User: The target is Exosporium leader peptide: MGVFLDMRTSENSGSVGAPGLPLSESPEPFGVIGLQTQGVINPIITFNGTVGVTGELGDTFVVEIVRGFVYDPFFIIYRAEGTVGQNGGAEFHSFTAQDLTAPPALENVYTSFISGVSTAVRTGPEMFYGIAATN

The starting antibody Fv is: VH: QVQLQESGPGLVKPSQTLSLTCSFSGFSLNTSNVIVGWIRQPSGKGLEWLAHIYGNDIKPYNPSLKSRLTISKDTSKNQVSLKITSVTAADTAVYFCAHLNLRHYYFDYWGQGTLVTVSS VL: DIQMTQSTSSLSASVGDRVTITCRASQSISRKLNWYQQKPGKAVKLLIYYASSLQSGVPSRFSGSGSGTDYTLTISSLQQEDFATYFCQQYYSIPLTFGQGTKLEIK

Backbone model:
Amino acid sequence: MGVFLDMRTSENSGSVGAPGLPLSESPEPFGVIGLQTQGVINPIITFNGTVGVTGELGDTFVVEIVRGFVYDPFFIIYRAEGTVGQNGGAEFHSFTAQDLTAPPALENVYTSFISGVSTAVRTGPEMFYGIAATN
Amino acid sequence: QVQLQESGPGLVKPSQTLSLTCSFSGFSLNTSNVIVGWIRQPSGKGLEWLAHIYGNDIKPYNPSLKSRLTISKDTSKNQVSLKITSVTAADTAVYFCAHLNLRHYYFDYWGQGTLVTVSS
Amino acid sequence: DIQMTQSTSSLSASVGDRVTITCRASQSISRKLNWYQQKPGKAVKLLIYYASSLQSGVPSRFSGSGSGTDYTLTISSLQQEDFATYFCQQYYSIPLTFGQGTKLEIK
């Protein structure tokens, strides 16, 4: 029996062709959301998102979600590695994540990051959203 | 060419509300990854971050001033506004707006600043 | 809140000198620190981000270093145009905070 707290969305690109930047081995942000968690103890937080990547077969990339504004490995709540499955074809990869460890706060901020080999390009779409609930 | 320019009233009486506008060009606040912030500098003193706003309306405020600050945007006009209520002489400063980078939270493009004096 | 301290408020040096400006954080900030230059009548300019990365268009005589709580900005050979006030800024946490500034005066 969940009670809804908040839903926030982040869109960097809704279509293929944007942002059109090569990946970097350093994490690059692609979205940020501020969920109004209202001071609830043990909020239930879930995420969904999609990233679009074009590269060479076997090129690797990583999606991470950090609790906070700033990249800090201590606050990574989600990390997944993907690989490009074909040369030159636009691919999109959808992900689902959760944070069940968030502290009580009026607002919990999450930033999404992507990194990978520079032969792969961020061709879009790029978006994610979060939903916060309580029991 | 990213450019930002502040405008404000110049002189404000104590207890009134100070309203500032940042007009910018060379970017738009239409995605979550674009950020504009406000910084002030009292004469002969250091810089103080006040607030910033993301394209998706996340609005961090300096906690020491949060009860008196309101930041807002008008995406169609490429403008960001800041209001400071109940001003005192301590609010006399040069006010800057600046573009803020999401990755490393640096202010890479600044306006020239606008002086606001709070005086009877 | 993280306090940033620049212990030297004013520094005098001659053209050609090597100058070092220091900045100390009240806690470890994991290199999440930026440096700025402020000149009278000009817009504030970003010099260094992430403790040591040089911003595009900034002369190579500027460099940054440090870790933990202690950070430095170095100008390897001071030029006449480097007369300015220099600020550090942390972004380890909100609120974003600046050092008080170090004014560099040319003898």

Where do they meet?

Advisor: All structures and effects on binding here are computed, not measured. Numbering runs sequentially along each chain.

The site consists mostly of strands and an adjoining loop. CDR-H1 hydrogen-bonds to target Ser10 and Asn12, CDR-H2 covers target Val32, Ile33 and Phe69, and VH Arg103 in CDR-H3 forms a salt bridge with target Glu28. VL meets the target loop from Phe69 to Tyr71.

User: What does VH Thr31Tyr do?

Advisor: It is predicted to be advantageous, and this variant becomes the baseline. The CDR-H1 threonine only grazes target Glu11 and Asn12, and tyrosine finds no lasting partner, so the contacts do not explain the gain.

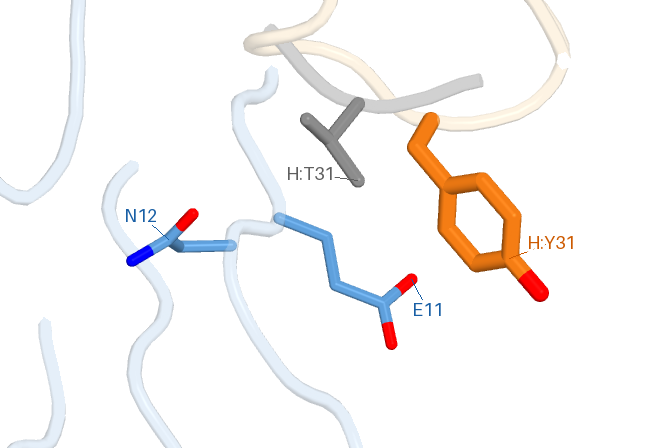
VH Thr31Tyr, with the old side chain gray, the new one orange, and target Glu11 and Asn12 blue. The close-ups each come from a single predicted structure, whose polar contacts are dashed; a bond that most other predictions lack is treated as absent in the text.

User: And VH Asn56Leu?

Advisor: Computed binding goes down sharply. This CDR-H2 asparagine hydrogen-bonds to the backbone of target Thr9 and Val32. Leucine is similar in size but its side chain cannot make such bonds, which may be why the variant has no reliable placement.

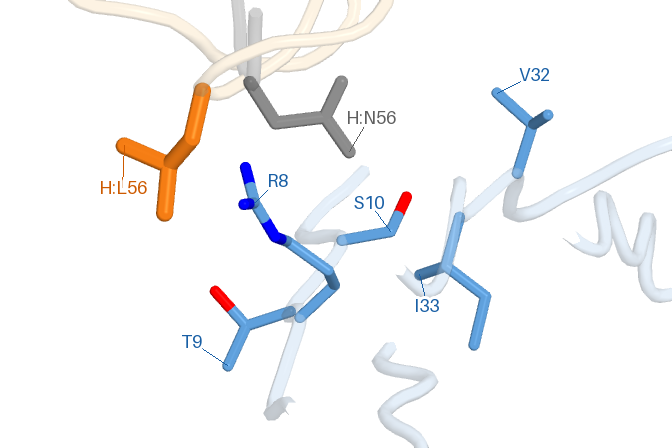
VH Asn56Leu overlaid on the baseline pose, near target Thr9 and Val32.

User: What about VL Lys32Phe?

Advisor: The predicted effect is strongly negative. In the baseline, this CDR-L1 lysine just brushes target Tyr71, yet with phenylalanine the arrangement of the complex becomes uncertain. A rigid ring may fit less easily than a flexible, charged chain, though so light a contact explains little.

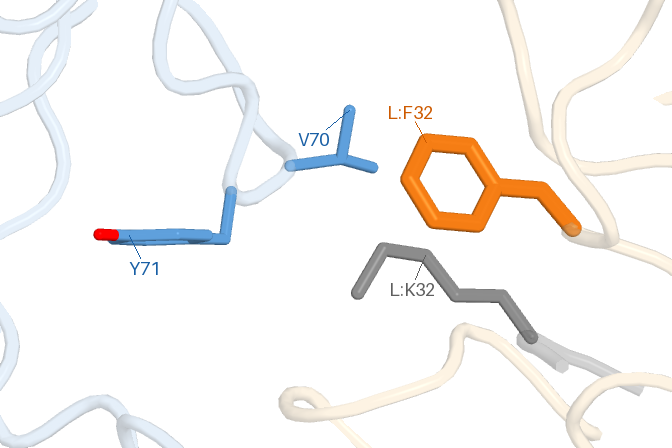
VL Lys32Phe beside target Val70 and Tyr71.

User: How does VL Tyr92Val fare?

Advisor: It is predicted to be very damaging. The tyrosine, in CDR-L3, has only glancing contact with target Val70 and Asp72. The valine variant cannot be positioned with confidence, and the cause is unclear.

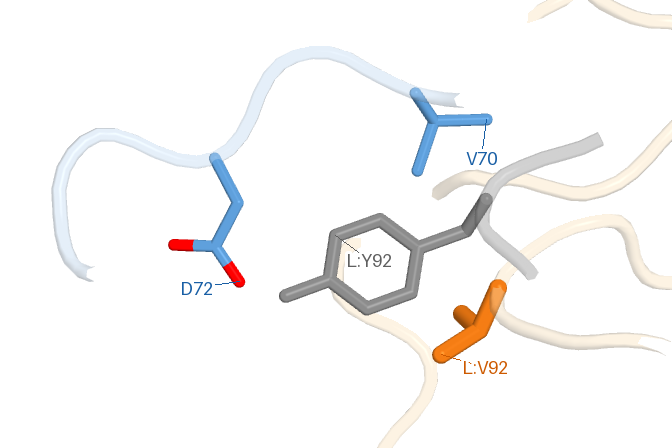
VL Tyr92Val with target Val70 and Asp72.

User: What happens with VH Pro60Leu/Tyr105Asn?

Advisor: Computed binding falls steeply, and no dependable binding mode emerges. VH Pro60 in CDR-H2 rests against target Phe69, and VH Tyr105 in CDR-H3 against target Val70. Leucine might crowd this hydrophobic loop, or the small, polar asparagine might leave it uncovered, but their effects cannot be separated.

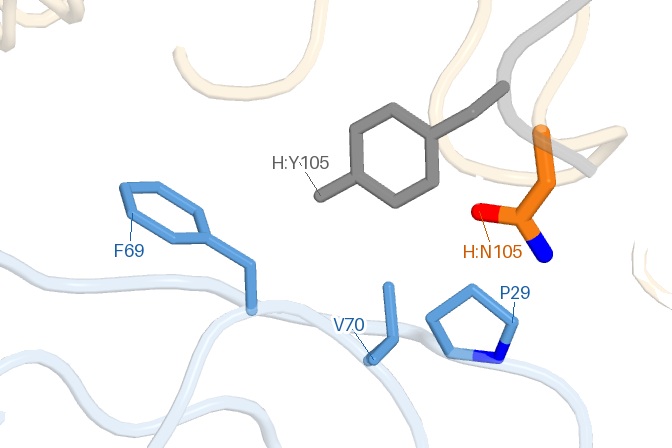
VH Tyr105Asn overlaid on the baseline pose, near target Pro29, Phe69 and Val70.

User: And VH Asn33Glu?

Advisor: The mutation has a large negative predicted effect. This CDR-H1 asparagine hydrogen-bonds to target Ser10, Asn12 and the backbone of Phe30. Glutamate is longer, charged and unable to donate a side-chain hydrogen bond, so it probably disrupts that network, although its own placement is uncertain.

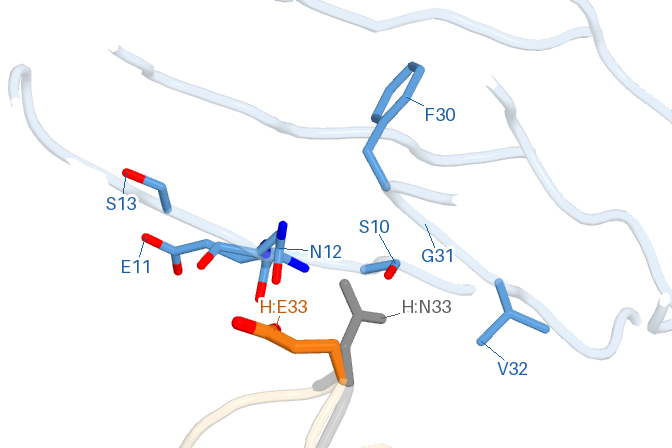
VH Asn33Glu overlaid on the baseline pose, among target Ser10, Asn12 and Phe30.

User: What does VL Ile94Leu do?

Advisor: It is predicted to be severely damaging. The CDR-L3 isoleucine lies against target Phe69, whereas leucine yields no trustworthy complex. Since the two share size and hydrophobicity, the position of the branch may matter here.

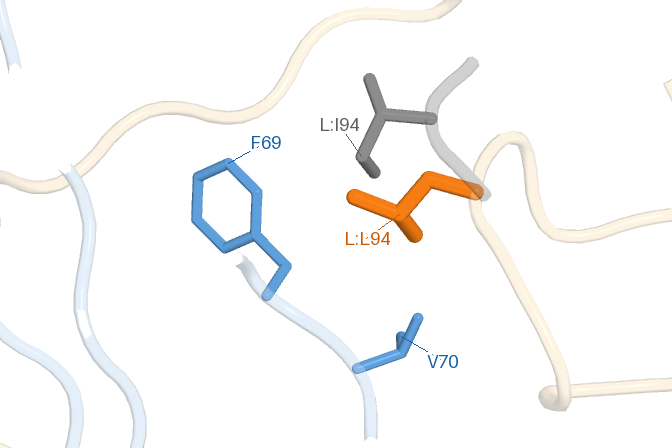
VL Ile94Leu beside target Phe69 and Val70.

User: How about VH Ile58Val/VL Tyr92Ser?

Advisor: Computed binding goes up, and both mutations join VH Tyr31 in the baseline. In CDR-H2, the isoleucine contacts target Val32, Ile33, Gly34 and Phe69, and the smaller valine keeps hydrophobic contact with Ile33 and Phe69. The serine still skims target Val70 but no longer reaches Asp72.

This variant cannot assign credit to either mutation. It does suggest that losing the ring is not enough to explain the earlier VL Tyr92Val result.

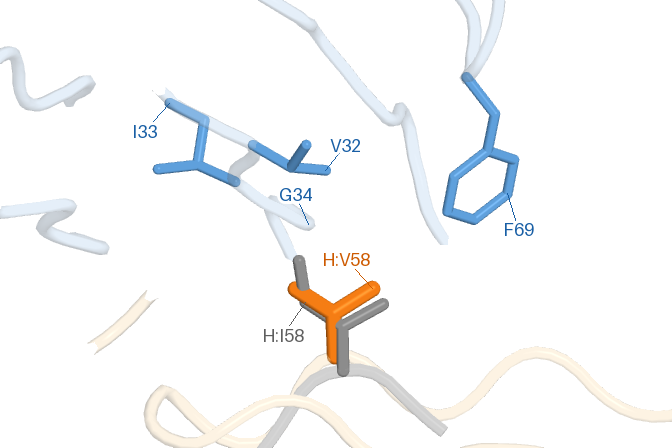
VH Ile58Val with target Val32, Ile33, Gly34 and Phe69.

User: What comes of VH Tyr54Glu?

Advisor: The predicted effect is heavily negative, with no well-defined pose. This CDR-H2 ring leans on target Val32. Glutamate would put a charge against a nonpolar surface, which is probably costly.

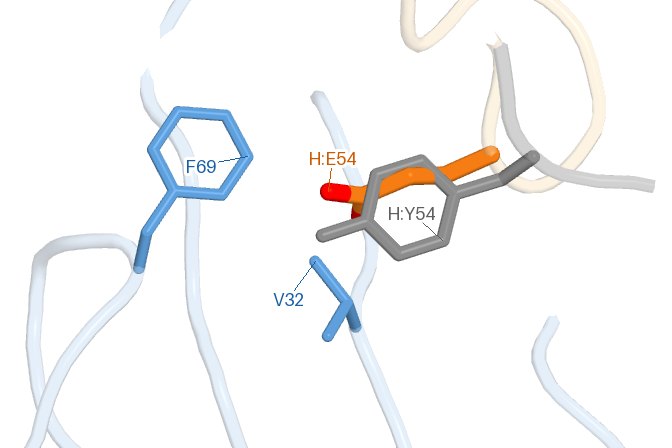
VH Tyr54Glu overlaid on the baseline pose, near target Val32 and Phe69.

User: And VH Ser32Asn?

Advisor: Computed binding drops a long way. The CDR-H1 serine fits against target Ser10 and Glu11 and hydrogen-bonds to the latter's backbone. Asparagine retains only the Ser10 contact, and VH Leu102 also loses touch with target Val32. The larger side chain may shift the fit beyond its own neighbourhood.

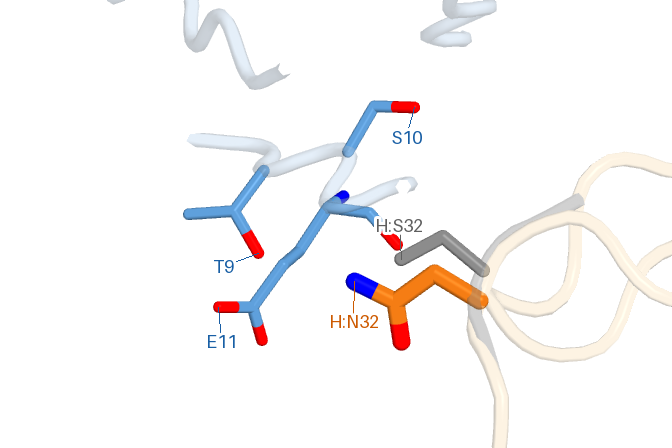
VH Ser32Asn beside target Thr9, Ser10 and Glu11.

User: What about VH Pro60Ala?

Advisor: The predicted effect is positive, so alanine enters the baseline. Both residues sit against target Phe69, leaving no obvious explanation in the contacts. Alanine may ease proline's backbone constraint while staying small. That would fit the poor result of the pair containing leucine here, without proving that leucine causes it.

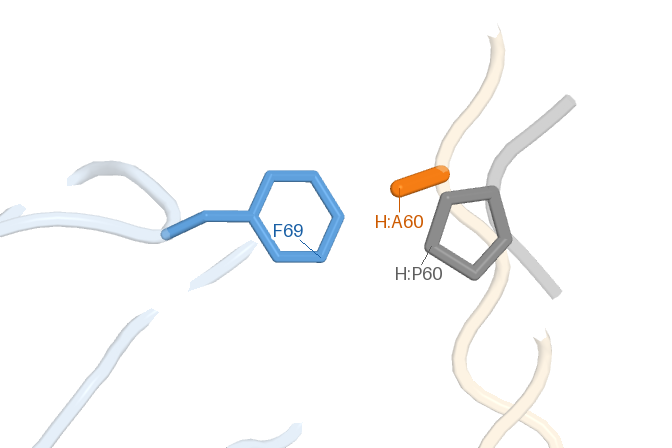
VH Pro60Ala next to target Phe69.

User: How does VH Asp57Phe turn out?

Advisor: It is predicted to be highly damaging. This CDR-H2 aspartate makes only marginal contact with target Arg8, and the variant's position on the target is unresolved. Lost charge attraction or an altered loop shape could contribute, but the contacts do not settle it.

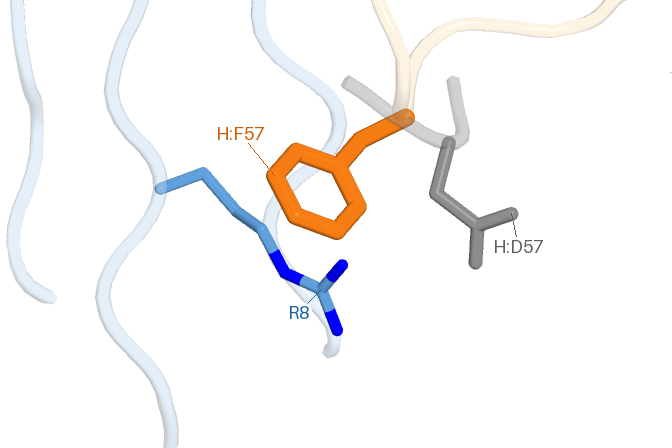
VH Asp57Phe near target Arg8.

User: What does VH Asn56Leu do on the current baseline?

Advisor: Again computed binding goes down sharply, with no reliable placement. The asparagine still bonds to the backbone of target Thr9 and Val32, and the intervening mutations apparently do not make those bonds dispensable.

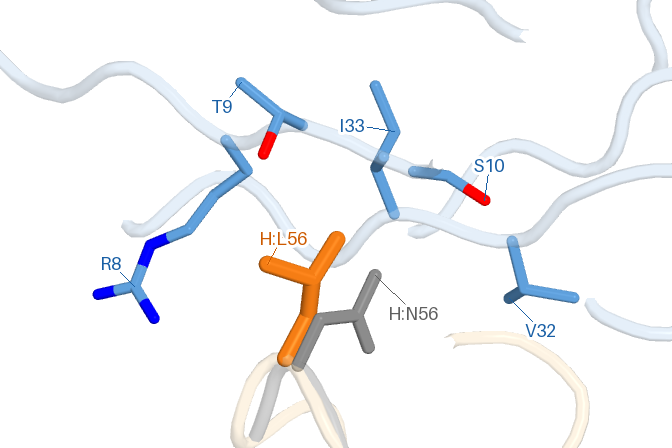
VH Asn56Leu overlaid on the current baseline pose, near target Thr9 and Val32.

User: And VH Asn33Ser/Tyr54Ala?

Advisor: Together they have a strongly negative predicted effect. Serine gives up the hydrogen bonds to target Ser10, Asn12 and Phe30, merely grazing Glu11 and Asn12. Alanine makes no consistent contact where tyrosine covers target Val32 and Phe69. Both replacements seem too short, though their shares of the loss are unknown.

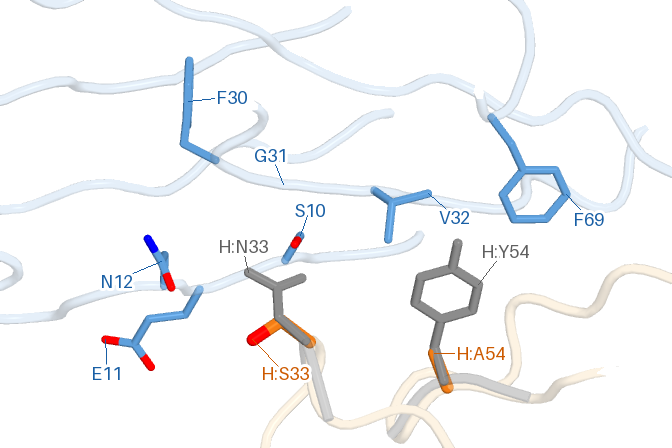
VH Asn33Ser/Tyr54Ala with target Ser10, Asn12, Phe30, Val32 and Phe69.

User: What about VH Val58Ile?

Advisor: This reversal is predicted to be damaging, so valine stays. In this comparison both residues contact target Val32, Ile33, Gly34 and Phe69, so the partners do not explain the difference. Isoleucine's extra carbon may fit less comfortably. The result suggests that valine contributes to the earlier paired gain, while the effect of VL Ser92 alone remains unknown.

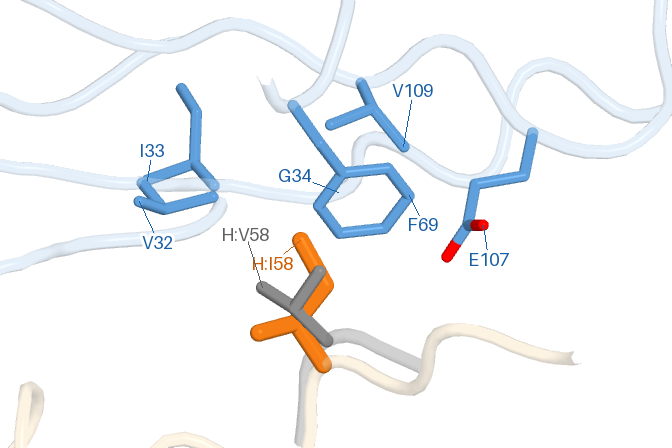
VH Val58Ile among target Val32, Ile33, Gly34 and Phe69.

User: Which design is best overall?

Advisor: It carries VH Thr31Tyr/Ile58Val/Pro60Ala and VL Tyr92Ser. Its computed binding is far better than the starting design's, and its interface is modelled with confidence.

Its sequence is: VH: QVQLQESGPGLVKPSQTLSLTCSFSGFSLNYSNVIVGWIRQPSGKGLEWLAHIYGNDVKAYNPSLKSRLTISKDTSKNQVSLKITSVTAADTAVYFCAHLNLRHYYFDYWGQGTLVTVSS VL: DIQMTQSTSSLSASVGDRVTITCRASQSISRKLNWYQQKPGKAVKLLIYYASSLQSGVPSRFSGSGSGTDYTLTISSLQQEDFATYFCQQYSSIPLTFGQGTKLEIK

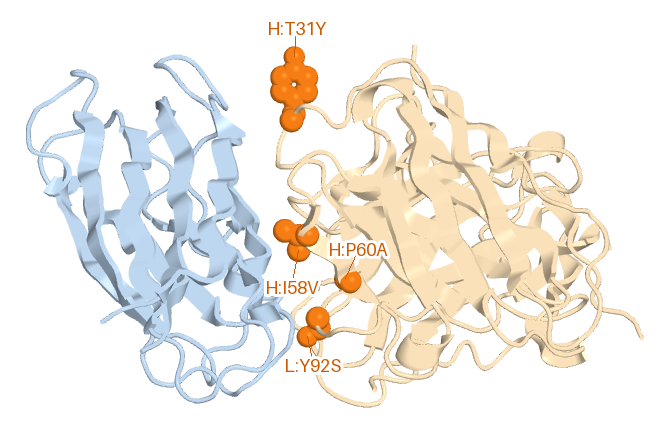
The whole final complex, with the target pale blue, the binder pale orange, and side chains that differ from the start as orange spheres.

User: What does this target want from a binder?

Advisor: Along the target's strands, the predictions favor compact hydrogen-bonding side chains: VH Ser32 for the backbone of target Glu11, VH Asn33 for target Ser10, Asn12 and the Phe30 backbone, and VH Asn56 for the backbone of target Thr9 and Val32.

Over the patch formed by target Val32 and Phe69, they favor closely fitted hydrophobic groups: aromatic VH Tyr54, small VH Val58 and Ala60, and branched VH Leu102 and VL Ile94. The final model also has VH Tyr105 hydrogen-bonding to the backbone of target Phe69, VL Tyr50 bonding to target Ser26, and VH Arg103 pairing with target Glu28, though no variant tests these three or VH Leu102 individually. Tyrosine is favored over threonine at VH 31 without a clear structural reason.

The predictions argue against enlarging the polar CDR-H1 contacts, making VH 56 nonpolar, or placing a negative charge on the hydrophobic patch. They also counsel care with conservative swaps and with lightly touching residues such as VL Lys32 and VH Asp57, where phenylalanine greatly lowers computed binding.